# Changing a minibinder against spore-associated protein A

The target, spore-associated protein A from Actinomycetes: MALTKGTVYLTYNSATGKNCVVTVRNSSGAALYMTAEVAVADTYPNSNVQDVGFYTSYAGPVYVNAAGKCVAWGGNIDYSGRWNGRSNCG

The starting binder, 88 residues long: RDPYELLKNADPDELQAAFVAYFVEKANERFGDNPSEEQREKAYELLMDALEKAEEDAEKNGGEAALKAFYSDRKKFKALADKYIKKL

Modelled complex:
């Protein structure tokens, strides 16, 4: 998921059944506001796991067990972010 | 946060995320400050391919136990990243 200043990555660990989100900057540097967020879509926002801070390179990792369920996920860099409220239903 | 510190210090269940951060940081070093959308898509495709093939190889060679061992092995994650970075 492309952001203005980086990319939000959603990955899946088939050994644990967990979804993982990491938000990574295009260029490392001075700390910027960054977030990484992941949830089970049907139970958002209660299931939302987030990492929020001022980071030089990446935010996350954050995890949720959503095996067989839809995922909601997204992230921010420098107060510019994106959100996908329903994906990877499986 | 420093991708190299994460990869060095991550618990086994965090190694995949450390791999993602490490791989993308190395890719960005090659791309420069403003990677194109095509460069970011290529990096993402290689990252997904690396993980998929590594999981397939581990499961094929030793089943679920080998898959769990792969996700606990920092050396294999770093080697996988370094291998696929060469394809950029």
């Amino acid at each position: 998921m492309a952001l203005t200043k980086g990319t939000v990555y959603l990955t899946y660990n088939s050994a644990t059944g967990k979804n993982c989100v990491v938000t990574v900057r295009n260029s490392s540097g001075a700390a910027l506001y960054m977030t990484a967020e992941v949830a089970v879509a049907d139970t958002y926002p209660n299931s939302n796991v987030q990492d929020v801070g001022f980071y030089t390179s990446y935010a996350g990792p954050v995890y949720v067990n959503a095996a067989g369920k839809c995922v909601a996920w997204g992230g921010n860099i420098d107060y510019s972010g994106r959100w996908n409220g329903r994906s990877n239903c499986g | 946060r420093d991708p190299y510190e994460l990869l060095k210090n991550a618990d086994p269940d965090e190694l995949q995320a450390a791999f993602v951060a490490y791989f993308v940081e190395k890719a960005n070093e090659r791309f420069g400050d403003n990677p194109s959308e095509e460069q970011r898509e290529k990096a993402y495709e290689l990252l997904m391919d690396a993980l998929e093939k590594a999981e397939e190889d581990a499961e094929k060679n030793g089943g679920e136990a080998a898959l769990k061992a792969f996700y606990s092995d920092r050396k294999k994650f770093k080697a996988l990243a370094d291998k696929y970075i060469k394809k950029l």

The site is a face of target strands carrying Tyr9, Thr11, Val22, Val24, Tyr58 and Tyr63, edged by loops around Ala15 and Asn26. The binder meets it with its N-terminal loop and first three helices. All structures and binding effects here are computed, and none has been measured.

Each mutant is compared with its parent, the best design so far. Changes are always in the binder.

## 1. Q16N and L67Y

Binder Gln16, in helix 1, hydrogen-bonds to target Thr11 and the Tyr12 backbone. Leu67, in helix 3, rests on target Ser14 and Ala15. What do Q16N and L67Y do to binding?

Predicted binding becomes weaker, and the mutant cannot be placed reliably. Asparagine may be too short, or tyrosine too bulky.

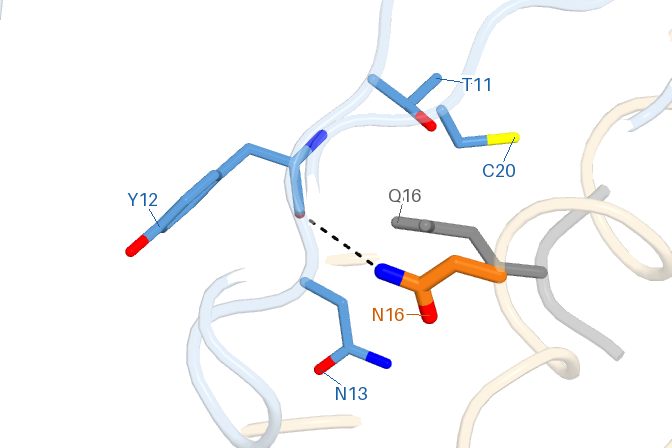
Q16N near target Thr11, Tyr12 and Asn13, with the old side chain gray, the new one orange and target residues blue. Each close-up shows one of several predicted models, with close polar atoms joined by dashes; a bond that most other predictions lack is treated as absent in the text.

## 2. L6T and E55M

Leu6, in the binder's N-terminal loop, lies against target Tyr58, while Glu55 in helix 2 hydrogen-bonds to target Ser14. After L6T and E55M, how does the mutant compare?

It is predicted to bind worse than the parent, with an uncertain placement. Threonine offers less nonpolar surface and methionine is a poor hydrogen-bond partner; either could matter.

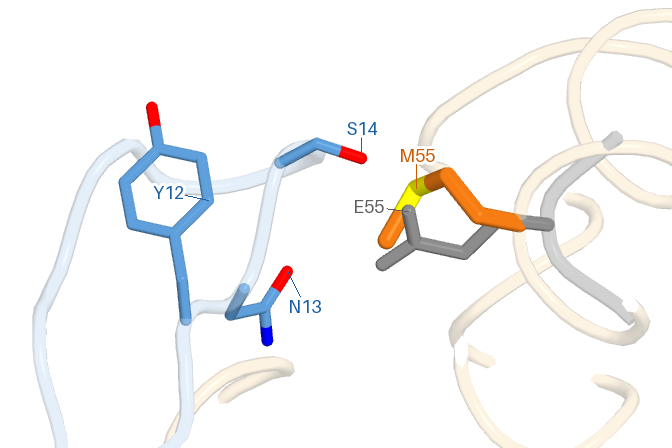
E55M, laid onto the parent's pose, near target Tyr12, Asn13 and Ser14.

## 3. D2I and P3K

In the same binder loop, Asp2 grazes target Tyr58 and Pro3 sits against it. Do D2I and P3K affect binding at all?

Yes, they are predicted to weaken it, and no dependable complex emerges. Together they make the loop more positive and flexible, which may unsettle it.

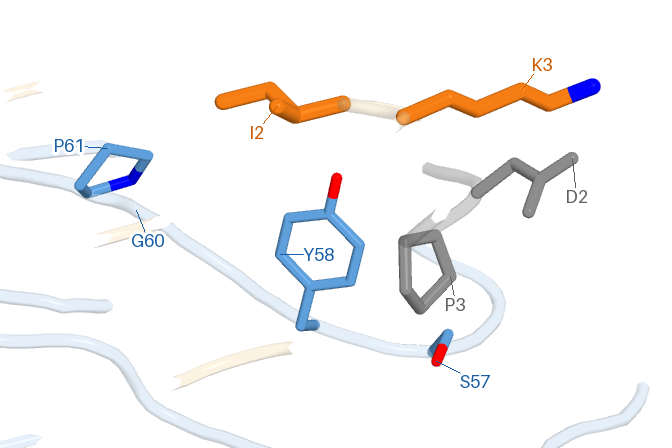
D2I and P3K near target Ser57, Tyr58 and Pro61.

## 4. A21L and R40K

Binder Ala21, in helix 1, touches target Tyr58. Arg40, in helix 2, hydrogen-bonds to the backbone of target Leu3 and Gly6. Is the A21L/R40K mutant affinity-enhancing, affinity-reducing or neutral?

It is strongly enhancing in the prediction and becomes the parent. Leu21 reaches target Val22 as well as Tyr58, while Lys40 keeps the backbone bonds. Binder Pro12 and Asp13 gain hydrogen bonds to target Asn13, though Gln16 loses its bond to target Thr11. Leucine plausibly fills nonpolar space that alanine left open, but neither change is tested alone.

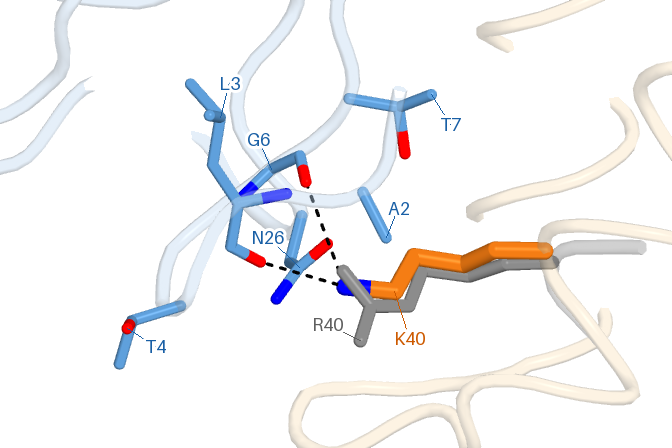
R40K near target Leu3, Gly6 and Thr7.

## 5. Q16S, V24L and K40V

Binder Gln16 and Lys40 bond to the target backbone, and Val24 in helix 1 nestles against the target's Tyr9 and Val24. Do Q16S, V24L and K40V undermine what the parent does well?

Yes, predicted binding falls sharply, with no trustworthy pose. Serine has less reach, leucine needs more room, and valine's side chain cannot hydrogen-bond, so the cause is ambiguous.

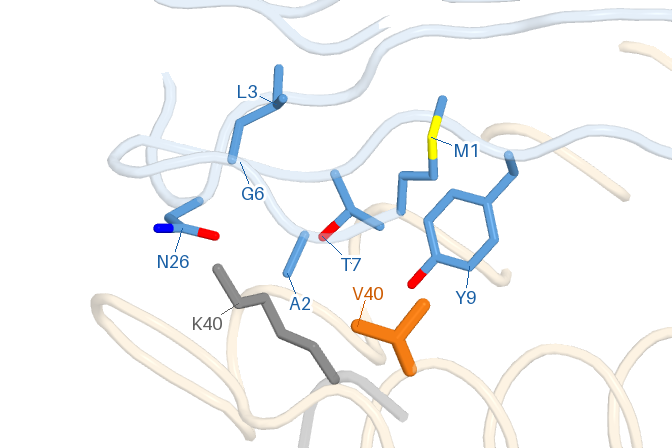
K40V near target Leu3, Gly6 and Thr7.

## 6. Q16E, N28H and K40R

Binder Gln16, Asn28 and Lys40 all bond to the target backbone, at Tyr12, Arg25 and Leu3/Gly6 respectively. What follows from Q16E, N28H and K40R?

Modelled binding becomes weaker. His28 and Arg40 retain their bonds, but Glu16 only brushes the target, and the newly gained bonds to target Asn13 disappear. Glutamate lacks glutamine's hydrogen-bond donor, making it a reasonable but unproven suspect.

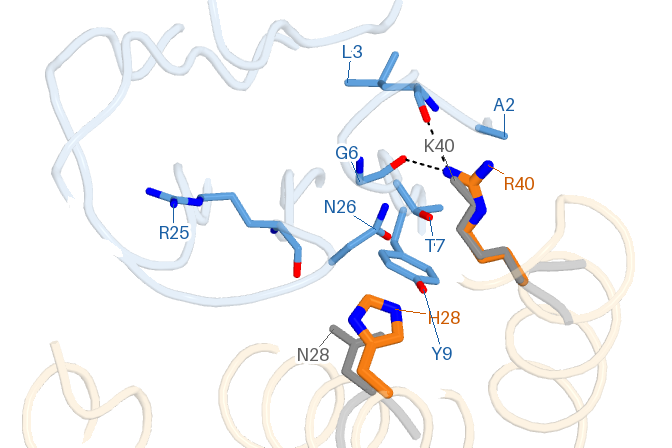
K40R and N28H near target Leu3, Gly6, Arg25 and Asn26.

## 7. Q16Y and P35Y

Binder Gln16 lies against target Asn13 and bonds to the Tyr12 backbone. Pro35, in the loop after helix 1, touches target Asn26. With Q16Y and P35Y, how does the mutant compare?

It is expected to bind far worse. Tyr16 keeps the backbone bond, but Tyr35 makes only glancing contact, and binder Pro12 and Asp13 lose their bonds to target Asn13. The rings may disturb the fit at either end of helix 1.

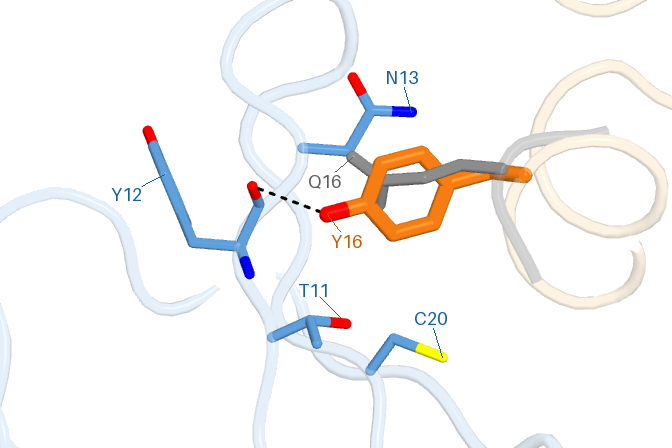
Q16Y near target Thr11, Tyr12 and Asn13.

## 8. D11Y and E64F

Binder Asp11, just before helix 1, has no lasting target contact. Glu64, in helix 3, touches target Ala15. Do D11Y and E64F make any difference?

Not really; predicted binding is about the same, and the parent stays. Tyr11 meets target Tyr63 and Phe64 covers target Ser14 and Ala15, while binder Pro12 and Asp13 let go of target Asn13. Gains and losses may cancel.

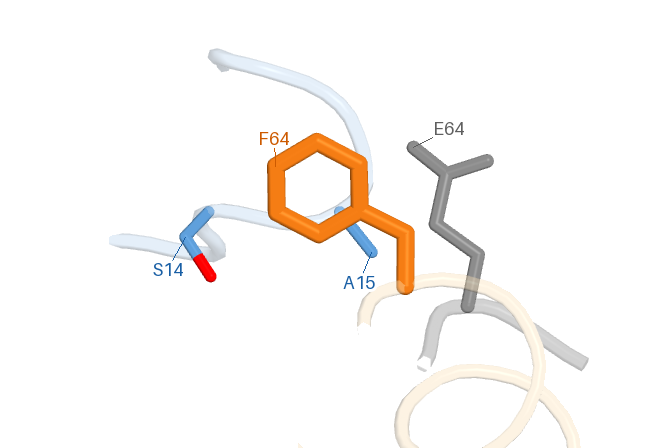
E64F near target Ser14 and Ala15.

## 9. V24P, L47A and L51F

Binder Val24 and Leu47 both press on target Tyr9, and Leu51, also in helix 2, lies on target Thr11. Do V24P, L47A and L51F raise affinity, lower it or leave it alone?

They greatly lower predicted affinity, leaving the pose uncertain. Proline could distort helix 1, alanine removes nonpolar bulk, and phenylalanine may crowd the interface.

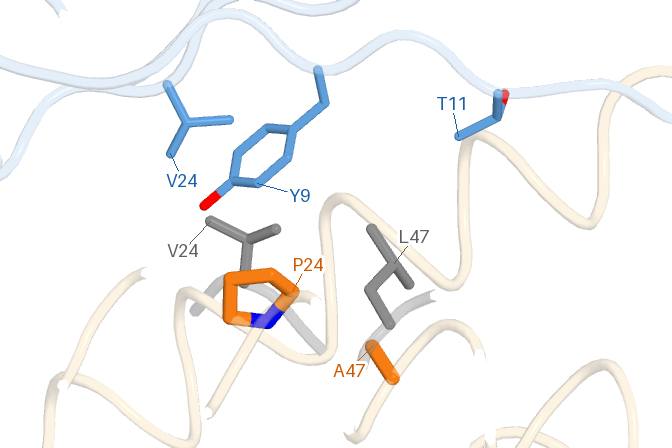
V24P and L47A near target Tyr9, Thr11 and Val24.

## 10. D13Y, V20Y and L47Y

Binder Asp13 forms a salt bridge with target Lys18 and hydrogen-bonds to Asn13 and Thr16. Binder Val20 skims target Thr11 and Val22, and Leu47 contacts target Tyr9. Do D13Y, V20Y and L47Y erode the parent's strengths?

Yes, severely in the prediction, and no convincing pose is found. Likely contributors are the missing charge at 13 and large rings where aliphatic side chains fitted.

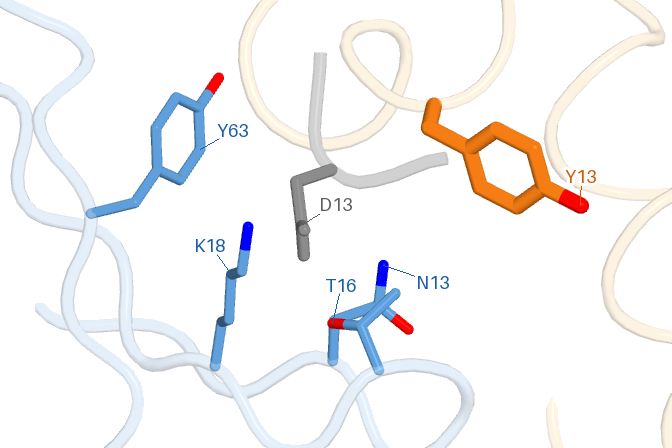
D13Y, laid onto the parent's pose, near target Asn13, Thr16, Lys18 and Tyr63.

## 11. L7N

Leu7, in the binder's N-terminal loop, makes no persistent target contact. What consequence does L7N have?

Predicted binding becomes stronger, and this mutant is the new parent. Asn7 also stays clear of the target, but binder Asp2 gains hydrogen bonds to target Thr56 and Tyr58, and Glu14 to target Tyr63. The effect seems indirect, perhaps through the loop's shape.

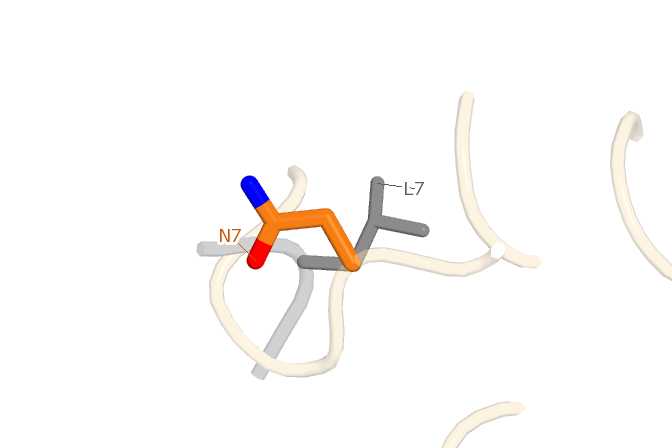
L7N, with no target residue close enough to be drawn.

## 12. V24T, N28D and L67F

Binder Val24 sits on the target's Tyr9 and Val24, Asn28 bonds to the target's Arg25 backbone, and Leu67 touches target Ala15. How does the V24T/N28D/L67F mutant compare with the parent?

It binds worse in the model. Thr24 preserves its contacts and Phe67 adds target Asn13, but Asp28 loses the backbone bond. Aspartate's side chain cannot donate to a carbonyl, and threonine puts a hydroxyl in a nonpolar patch; both may contribute.

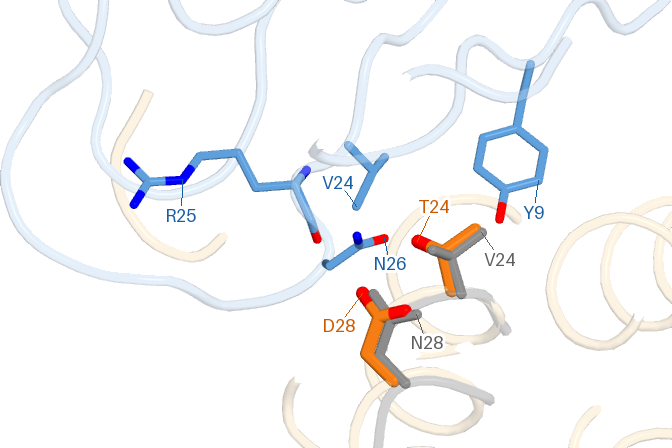
V24T and N28D near target Tyr9, Val24, Arg25 and Asn26.

## 13. P3A and F31L

Binder Pro3 now only skirts target Ser57 and Tyr58, and Phe31 in helix 1 has no regular target contact. Do P3A and F31L do anything to binding?

Yes, they strengthen predicted binding, and both carry forward. Ala3 grazes target Tyr58, Leu31 stays off the target, and binder Asp2 and Asp33 actually lose hydrogen bonds. The contacts do not explain the gain.

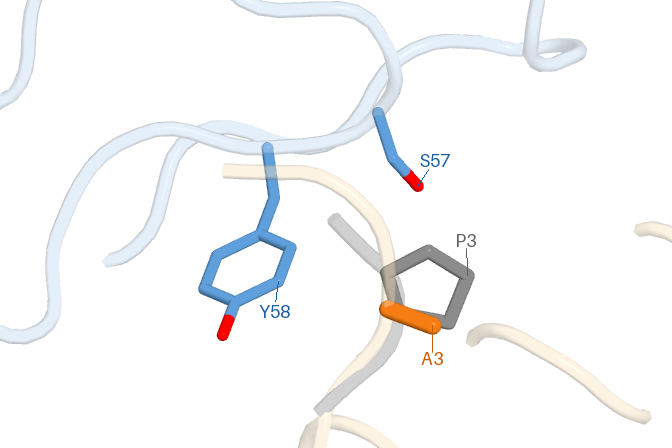
P3A near target Ser57 and Tyr58.

## 14. D33E and Y44F

Binder Asp33, in a loop, lightly touches target Asn26 and Ser27. Tyr44, in helix 2, packs against target Tyr9 and bonds to the Leu10 backbone. Is D33E with Y44F enhancing, reducing or neutral for affinity?

The pair reduces computed affinity. Glu33 remains marginal, while Phe44 keeps the packing but loses the bond. The missing hydroxyl is the likelier cause, though it is not tested separately.

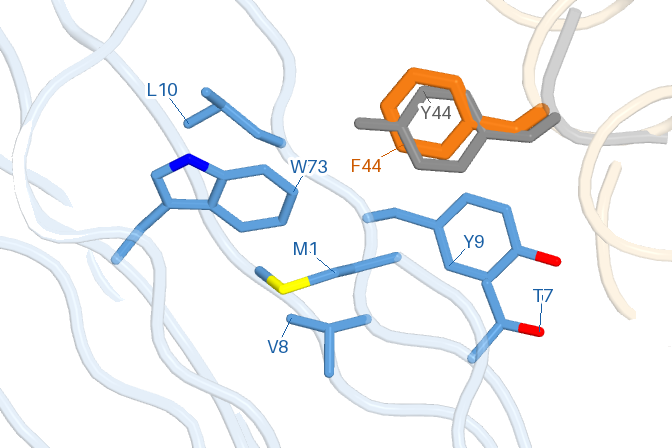
Y44F near target Val8, Tyr9 and Leu10.

## 15. E45D, F77W and I85V

Binder Glu45 in helix 2, and Phe77 and Ile85 in helix 4, have no steady contact with the target. Do E45D, F77W and I85V undermine the parent?

No, they build on its predicted binding, and this mutant takes over. None of the new side chains engages the target. Binder Leu67 gains contact with target Ala15, and Glu55 loses a bond to the target's Ser14 backbone. Altered packing within the binder is possible, but the contacts offer no clear reason.

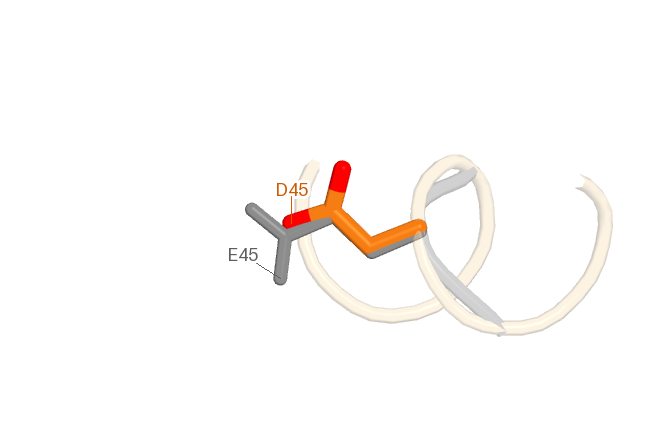
E45D, with no target residue near enough to show.

## 16. V24W

Binder Val24 still lies against the target's Tyr9 and Val24. What does V24W do to binding?

Predicted binding becomes much weaker. Trp24 touches the same residues, but binder Val20 loses contact with target Thr11. The large indole probably props helix 1 away from the strands.

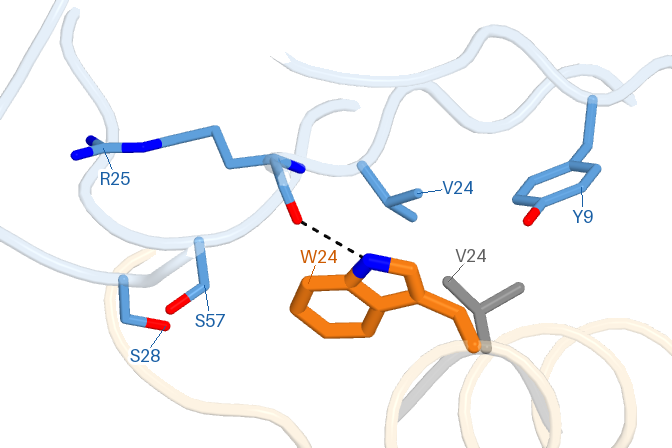
V24W near target Tyr9, Val24 and Ser57.

## 17. R1Y and D2Y

Binder Arg1 forms a salt bridge with target Asp51, lies against Tyr55 and Tyr58, and bonds to the backbone at Thr56 through Tyr58 and at Gly60. Binder Asp2 bonds to target Thr56. Following R1Y and D2Y, how does the mutant compare?

It is predicted to bind far worse. The pose shifts and neither tyrosine holds on to the target, suggesting that the polar N-terminus serves as an anchor.

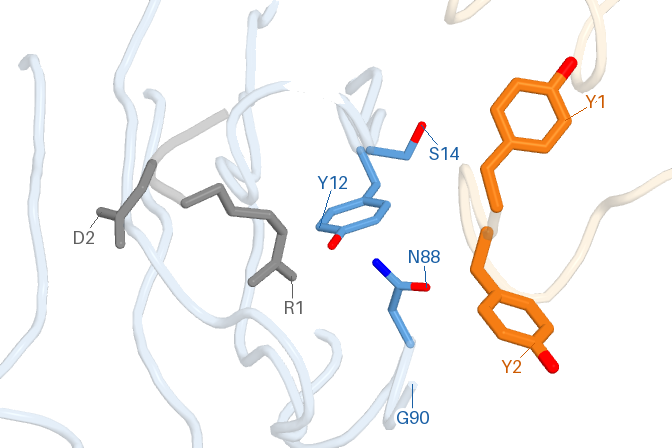
R1Y and D2Y, with the parent laid onto the new pose, near target Tyr12, Ser14, Asn88 and Gly90.

## 18. R1Y and L51Q

Binder Arg1 pairs with target Asp51 amid its other contacts, and binder Leu51 rests on target Thr11. Do R1Y and L51Q affect binding?

Yes, they weaken it greatly in the prediction, and the pose moves. Tyr1 still meets target Tyr55 and Tyr58, and Gln51 still touches target Thr11, but the salt bridge is gone. Both R1Y mutants implicate the arginine, although each carries another change.

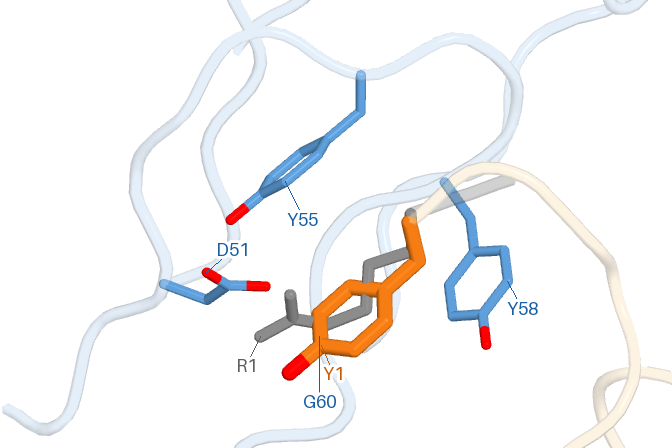
R1Y near target Asp51, Tyr55, Tyr58 and Gly60.

## 19. Q16T

Binder Gln16 bonds to the target's Tyr12 backbone and lies against Asn13. Is Q16T affinity-enhancing, affinity-reducing or neutral?

It is predicted to reduce affinity. Binder Thr16 bonds to target Asn13 instead of the Tyr12 backbone, while binder Pro12 and Asp13 lose their bonds to Asn13. Glutamine's length and amide together seem to suit this spot, consistent with every mutant here faring worse.

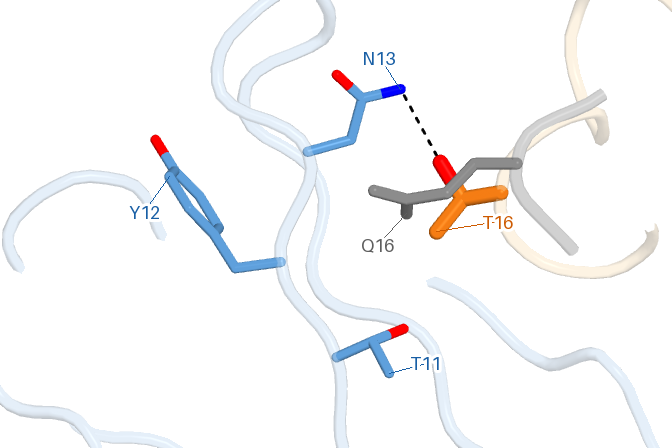
Q16T near target Thr11, Tyr12 and Asn13.

## What this target wants from a binder

The best design is mutant 15, which carries P3A, L7N, A21L, F31L, R40K, E45D, F77W and I85V. It has a confidently modelled interface and is predicted to bind far better than the start.

Its sequence: RDAYELNKNADPDELQAAFVLYFVEKANERLGDNPSEEQKEKAYDLLMDALEKAEEDAEKNGGEAALKAFYSDRKKWKALADKYVKKL

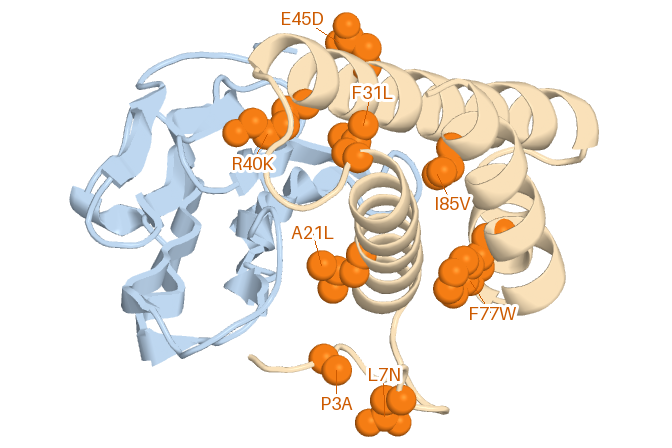
The whole final complex, with the target pale blue, the binder pale orange and side chains that differ from the start as orange spheres.

The predictions favor a nonpolar center of moderate bulk: binder Leu21 against target Val22 and Tyr58, binder Val24 and Leu47 against target Tyr9, and binder Val20 and Leu51 against target Thr11.

Around it, they favor well-matched polar groups. Binder Arg1 and Asp13 pair with target Asp51 and Lys18, while binder Gln16, Asn28, Lys40 and Tyr44 hydrogen-bond to the target backbone. Single changes support only Gln16 and Val24 among these; the rest are inferred from contacts and combined changes.

They disfavor tryptophan at binder position 24 and threonine at 16, and less directly the loss of Arg1's charge or Tyr44's hydroxyl. Extra aromatic contact brings no predicted gain by itself, whereas changes off the interface, such as L7N, can help.